A minibinder against a Microbacterium nuclear transport factor 2 family protein

The starting design was a 64-residue minibinder that laid two helices across the strands and adjoining loops of its target, a nuclear transport factor 2 family protein from Microbacterium. All structures and binding effects described here were computed, not measured.

Target sequence: MRVVVESLLAEQAALLRRGEVRALAARYSADAQIVHSGGVAAGRDEIEAVFAAQFAEGVVLESLNEVGRGDDCVNYRAVLTVGGARIAVAGTFVLRDGEIWRHTTIVTTDS

Starting design: SLEKKRALIESLDENIEKTRQKIERYKEEAKDSEDKAEYEKAISAYEDLIEINEEFKETVEAEL

Co-folded model of the target and the binder:
């Protein structure tokens, strides 16, 4: 299914909340990367593993808000909870040919 | 690990460079476009993307 900037975040949030780790990974291109504080997840298998680990750890998505978009990118802020701790993140999605090609996320100090 | 930190920096550098190239292309395309405002919005979003990646890179580099 084609990923588009208009519905990217709503669809991502829905899949995250349902724990649909295979469906999440399928949104990424074969050469996609998630760049995060734990390292780089490259390709769909490693990306699926990132989401599977998040689900297994009980990560809960509290909020996911767009802060800007281009024709092939979306910038967002999110709040997660992990074991009762709230974690604020900022991130970006870059699309290529209807798939997520690059995804960067960084833990922030929520202000 | 140092290997993970270097891989992070490499990926962040690639993202930044490709995004800078896209910004320059959009600035050139915007010169004669009927949609200058849409180009400016896209450029602003790409600049924010670069800022996020640069912040992350600086954090990782400080830990080397």
């Amino acid at each position: 299914m084609r990923v588009v900037v208009e519905s990217l975040l709503a669809e991502q949030a829905a899949l995250l909340r349902r724990g649909e780790v295979r469906a999440l990974a399928a949104r990424y291109s074969a050469d996609a990367q998630i760049v995060h504080s734990g390292g780089v997840a490259a390709g769909r298998d490693e990306i699926e593993a990132v989401f599977a680990a998040q689900f297994a750890e009980g990560v809960v998505l509290e909020s996911l808000n767009e802060v800007g978009r281009g024709d092939d990118c979306v910038n967002y802020r999110a709040v997660l909870t992990v074991g009762g701790a709230r974690i604020a993140v900022a991130g970006t999605f870059v699309l290529r040919d209807g798939e997520i090609w690059r995804h960067t996320t960084i833990v922030t100090t929520d202000s | 690990s140092l290997e993970k930190k270097r891989a992070l920096i490499e990926s962040l550098d690639e993202n930044i460079e490709k995004t800078r190239q896209k910004i320059e292309r959009y600035k050139e395309e915007a010169k004669d476009s009927e949609d200058k405002a849409e180009y400016e919005k896209a450029i602003s979003a790409y600049e924010d993307l670069i800022e996020i990646n640069e912040e992350f890179k600086e954090t990782v580099e400080a830990e080397l």

On the binder's first helix, Leu8 and Leu12 covered target Gly39, Val40 and Val35, while Lys22 and Tyr26 met the acidic loop at target Asp71 and Asp72. On the second, Tyr46 hydrogen-bonded to that loop, Leu49 and Ile52 rested on target Thr92, and Phe56 lay among target Val35, His36, Ser37, Thr104 and Ile106. Each mutant was made from, and compared with, the best design so far, called the working design.

Swapping in K18Y/D48E was predicted to make a much stronger binder. On the first helix, Tyr18 kept the lysine's contact with target Trp101 and added Arg96. On the second, Asp48 had only grazed target Asn75, whereas the longer Glu48 hydrogen-bonded to it and reached Val67. Binder Lys4 also engaged target Gly38 and Gly39. A broader ring and a longer reach may both have helped, but neither was tested alone. This became the working design.

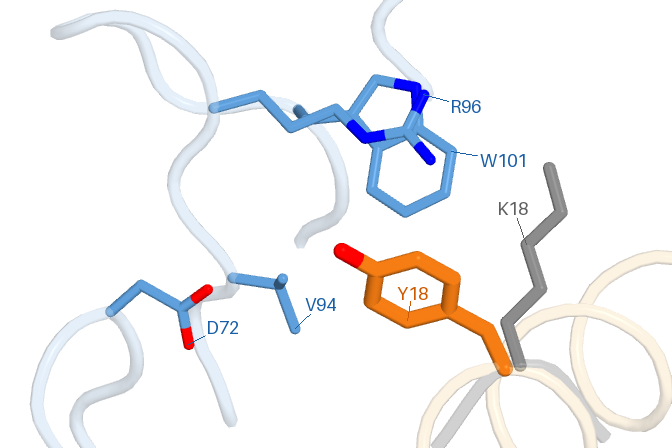
K18Y near target Arg96 and Trp101, with the old side chain gray, the new one orange and target residues blue. Only one of the repeated predictions is pictured each time, with dashes for its possible hydrogen bonds; the text goes by what most predictions agree on, which may be fewer bonds.

Bearing N15G, the binder was predicted to bind far less strongly. Asn15, on the first helix, had rested against target Arg102, but glycine made no lasting contact, and binder Tyr46 lost its hydrogen bond to target Asp71. Glycine may also have loosened the helix.

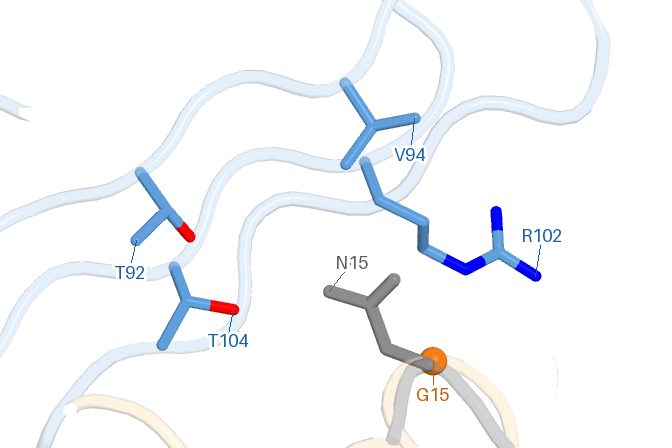
N15G near target Arg102 and Thr104.

Following K4A, the modelled complex showed greatly impaired binding. Lys4, near the binder's N-terminus, had hydrogen-bonded to the backbone of target Gly38 and lain against Gly39. Alanine was apparently too short to reach this loop, and contacts along the second helix suffered too.

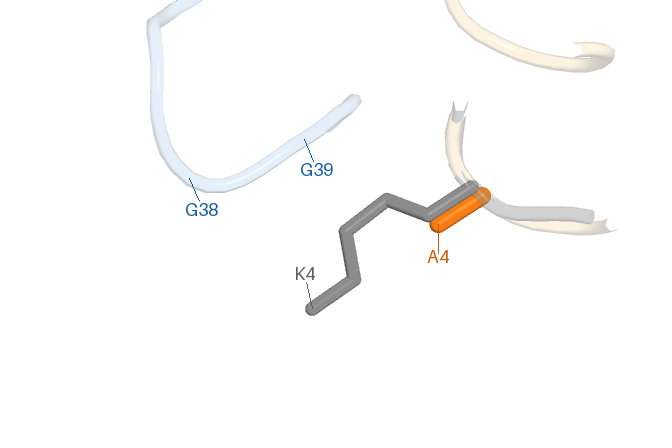
K4A beside target Gly38 and Gly39.

The K4Y/L8W mutant's predicted affinity sank far below the working design's. Lys4 and Leu8 had covered target Gly38 to Val40, but the mutant could not be placed reliably on the target. The rings may have crowded this stretch, though either mutation could have been responsible.

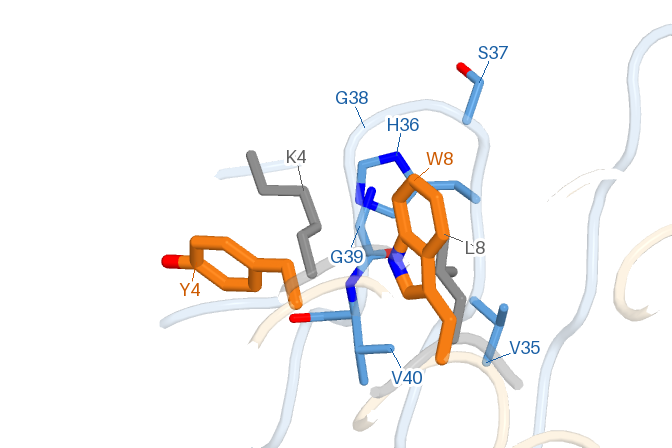
K4Y/L8W beside target Val35 to Val40.

The computed effect of F56H on binding was strongly detrimental. Phe56 had fitted against target Val35, His36, Thr104 and Ile106, and with histidine no dependable binding arrangement emerged. A smaller, more polar ring probably suited this largely nonpolar patch poorly.

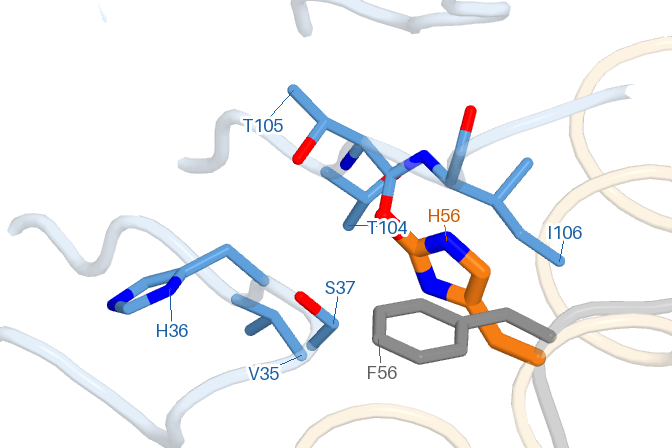
F56H near target Val35, His36, Thr104 and Ile106.

Following K22R/Y46L, the target was expected to be bound far worse. Arg22 preserved the lysine's salt bridge to target Asp72. Leu46 still touched target Cys73 but, lacking a hydroxyl, gave up the tyrosine's hydrogen bonds to Asp71 and Asp72. That loss was the likelier cause, although the pair was not separated.

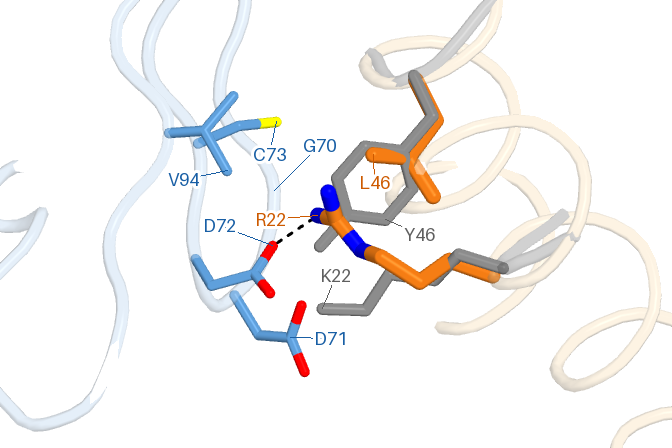
K22R/Y46L beside target Asp71, Asp72 and Cys73.

Swapping in K22H left a much weaker predicted binder. Lys22 had paired with target Asp72, whereas the mutant's position on the target was uncertain. Histidine, shorter and mostly uncharged, was probably a poor partner for the aspartate.

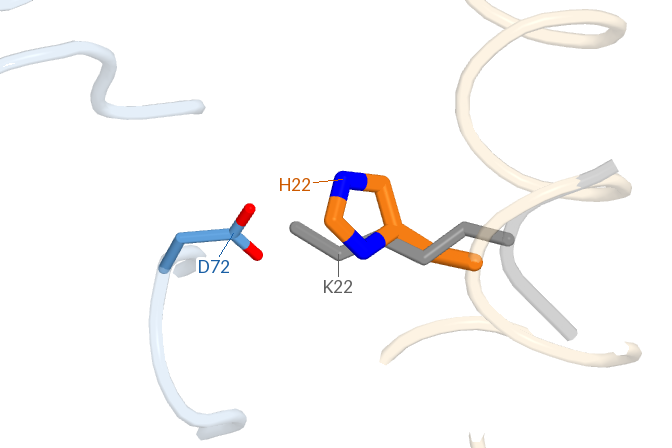
K22H beside target Asp72.

Bearing Y18S/E55I, the binder was computed to hold the target much less strongly. Ser18 only brushed target Arg96 and Trp101, which the tyrosine had covered. On the second helix, Ile55 settled against target Ile106, which the glutamate had hardly reached. The lost ring may have outweighed that gain, but the two effects could not be disentangled.

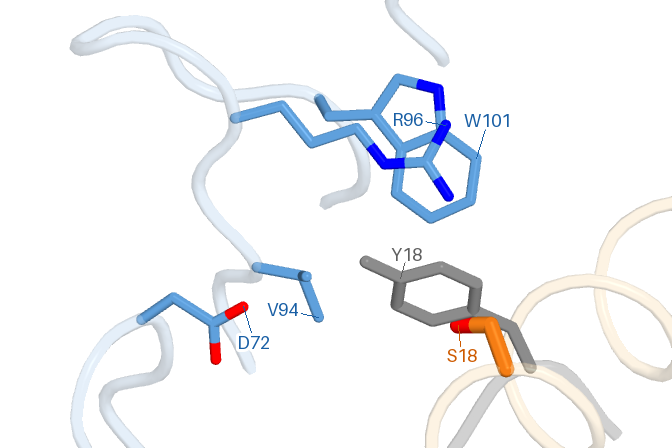
Y18S near target Arg96 and Trp101.

Following L49Q, the complex showed improved predicted binding. Gln49 kept the leucine's contacts with target Cys73 and Thr92 and added hydrogen bonds to Asn75 and the backbone of Phe93. The amide seemed to satisfy polar groups that leucine could not. Elsewhere, binder Asn15 traded target Arg102 for a hydrogen bond to Thr104, and Tyr18 left Arg96. This became the working design.

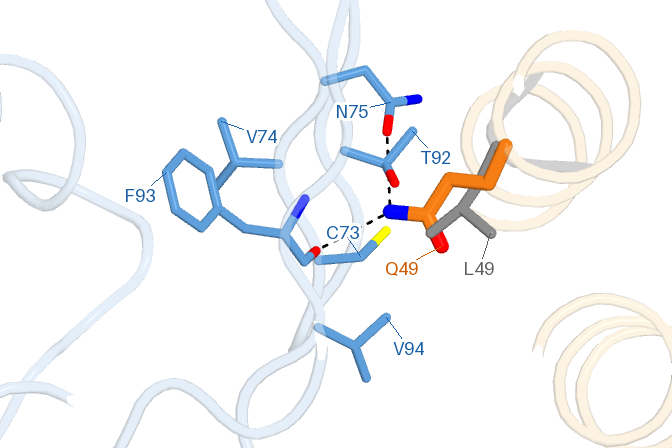
L49Q among target Cys73, Asn75, Thr92 and Phe93.

The E48D/N53G mutant's predicted affinity stayed about level with the working design's. Asp48 lost the glutamate's hydrogen bond to target Asn75, and Gly53 lost the asparagine's to Thr104. Binder Lys4 and Asn15 also shed contacts. These losses did not explain the unchanged result, though they suggested that neither mutated side chain was essential here. The mutant was not kept.

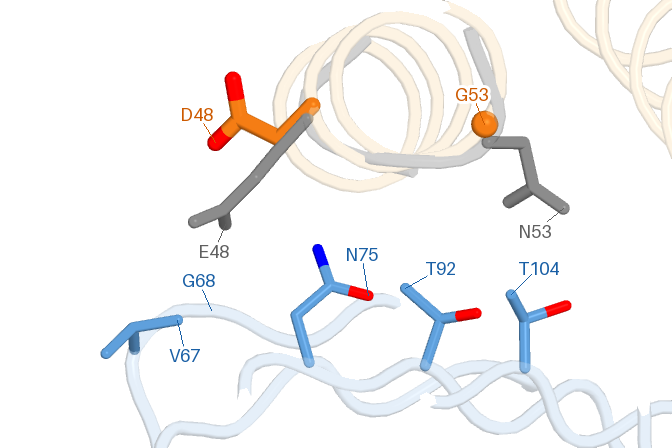
E48D/N53G near target Asn75 and Thr104.

The modelled effect of A45M was strongly detrimental. Ala45, on the second helix, had sat against target Arg69, with its backbone hydrogen-bonded to Asn75. Methionine kept both contacts and added Gly68 and Cys73, while binder Tyr26 stopped resting on target Asp71. The contacts offered no clear explanation, but the extra bulk may have strained a close approach.

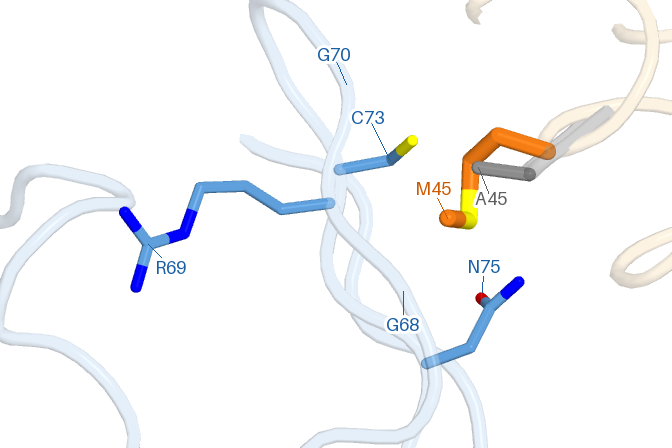
A45M near target Gly68, Arg69, Cys73 and Asn75.

Following S11Y, the target was predicted to be bound far worse. Ser11, on the first helix, had hydrogen-bonded to target Gln33. Tyrosine lay against Gln33 and Val40 without that bond, suggesting that a small polar group fitted better than a large ring.

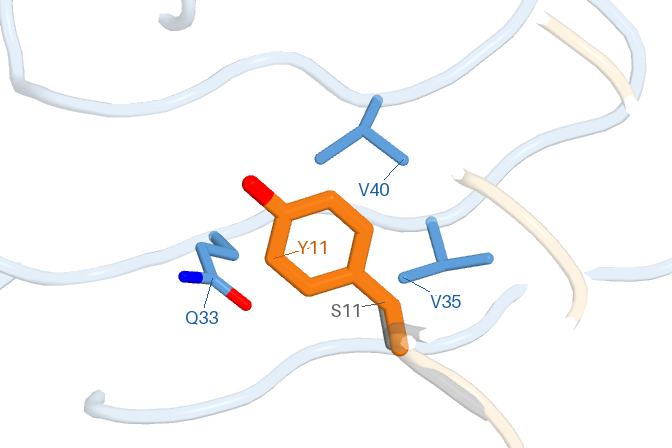
S11Y near target Gln33 and Val40.

Swapping in E48T/F56H was expected to give a much weaker binder. Thr48 lost the hydrogen bond to target Asn75, and His56 kept Val35, His36 and Ile106 but lost Thr104. Binder Ser11 and Asn15 lost hydrogen bonds too. Histidine was the likelier cause, having already fared badly alone.

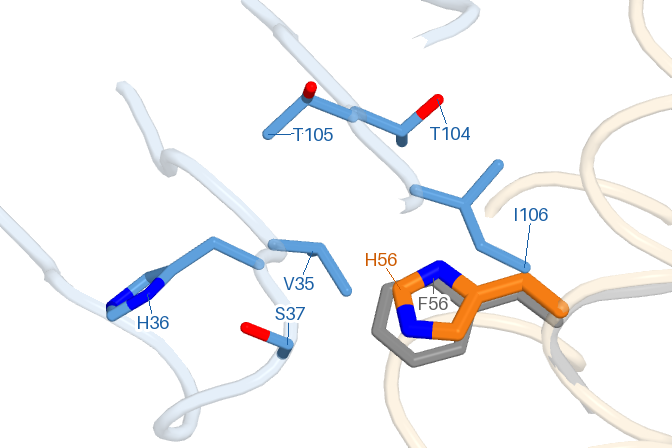
F56H near target Val35, His36, Thr104 and Ile106.

Bearing L12M/F56G, the binder had far lower predicted affinity. Met12 touched target Val35 as leucine had, but Gly56 left the phenylalanine's patch almost bare. Binder Lys4 and Lys22 found new salt bridges, to target Glu46 and Asp71, which apparently did not compensate. The missing ring probably dominated, although L12M was not tested alone.

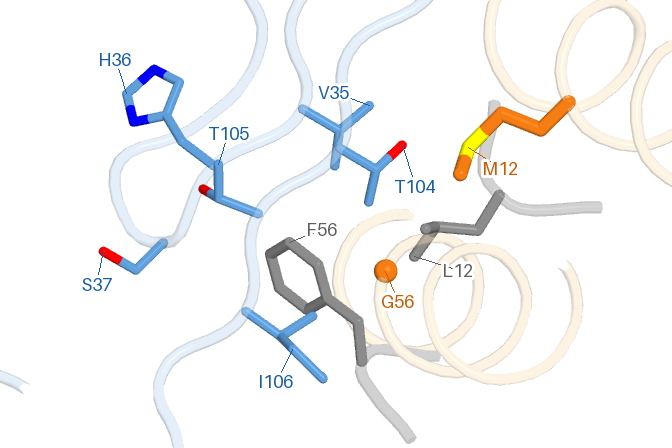
L12M/F56G near target Val35, His36, Thr104 and Ile106.

Following E55R, the modelled complex showed essentially unchanged binding. Glu55 had only skimmed target Ile106, and arginine did little more, brushing Thr108 as well. Binder Glu48 gained a salt bridge to target Arg77 without evident benefit. Position 55 seemed peripheral enough to tolerate a charge reversal, and the working design stayed as it was.

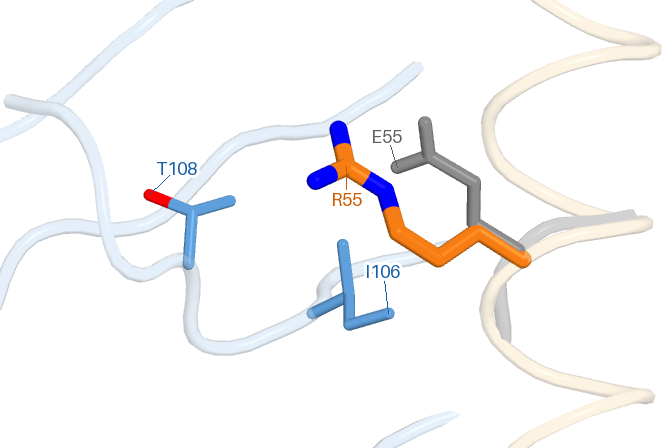
E55R near target Ile106 and Thr108.

The F56Y mutant's computed affinity fell far below the working design's. The new hydroxyl came with hydrogen bonds to the backbone of target His36 and Ser37, but the ring lost Thr104, and binder Lys4 no longer lay against target Gly38 and Gly39. Accommodating the hydroxyl may have displaced the ring from its best fit.

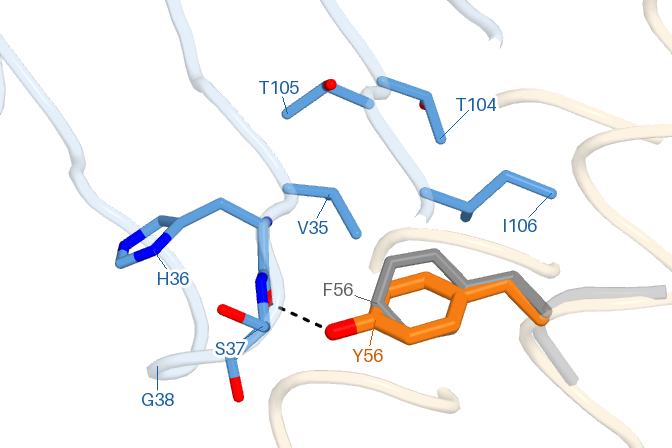
F56Y near target His36, Ser37, Thr104 and Ile106.

The predicted effect of L8E/Y46T was strongly detrimental. Glu8 kept the leucine's contacts, added target Val35 and hydrogen-bonded to the Gly39 backbone, but put a charge beside valines. Thr46 lost the hydrogen bonds to target Asp71 and Asp72 and scarcely reached Cys73. Either mutation could have been costly.

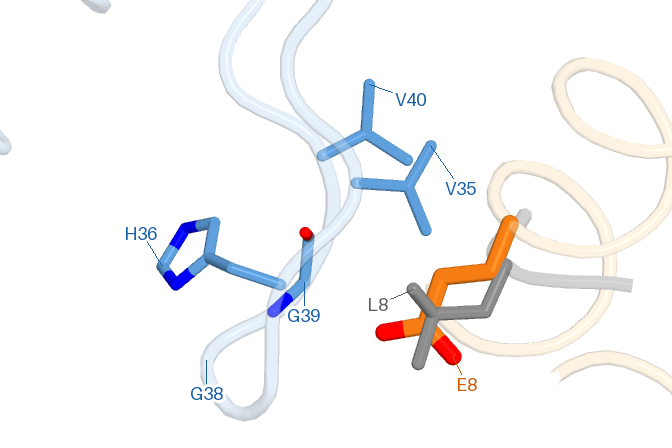
L8E near target Val35, Gly39 and Val40.

Following Q49M/N53Q, the target was expected to be bound worse. Met49 touched target Cys73, Thr92 and Val94 but lost the glutamine's hydrogen bonds to Asn75 and Phe93. Gln53 touched target Thr104 without the asparagine's hydrogen bond. Since glycine had been tolerated at 53 and glutamine had beaten leucine at 49, losing the Gln49 amide was the more plausible cause.

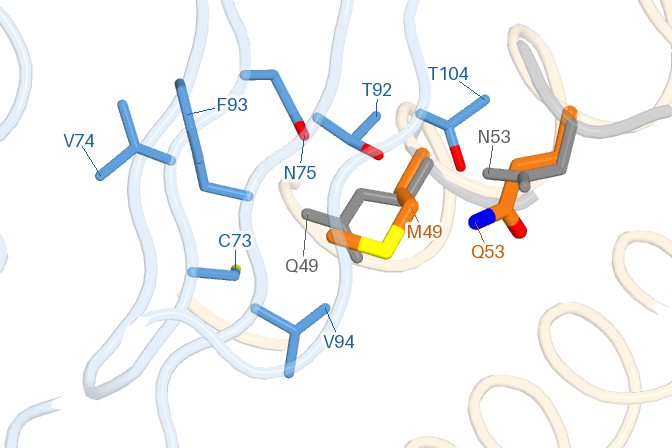
Q49M/N53Q near target Asn75, Thr92, Phe93 and Thr104.

The best design overall carried K18Y/D48E/L49Q. It had a confidently modelled interface and was predicted to bind far better than the starting design.

Final design: SLEKKRALIESLDENIEYTRQKIERYKEEAKDSEDKAEYEKAISAYEEQIEINEEFKETVEAEL

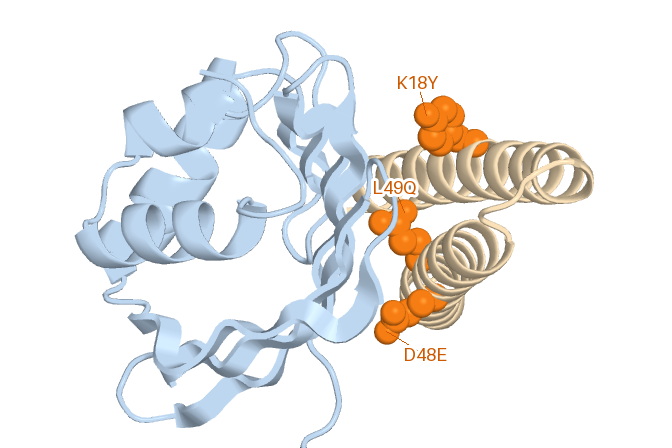
The final complex, with the target pale blue, the binder pale orange and side chains that differ from the start as orange spheres.

Against this target, the predictions favored binder Phe56 on the patch around target Val35 and Ile106, where histidine and tyrosine were both costly. They favored Gln49, whose amide reached target Asn75 and the Phe93 backbone, over nonpolar side chains. The acidic loop at target Asp71 and Asp72 seemed to want a long positive side chain at binder position 22 and tyrosine at 46. On the first helix, Lys4 and Asn15 were preferred to very small replacements. Tyr18 against target Trp101 and Leu8 against Val40 also looked worth keeping, on evidence from paired mutations only.

The predictions favored keeping binder Ser11 and Ala45 small, while positions 48, 53 and 55 appeared more forgiving. The main things to avoid were added bulk where the helices lay close to the target, polar groups on the ring at 56, and shortening the side chains that reached the target's loops.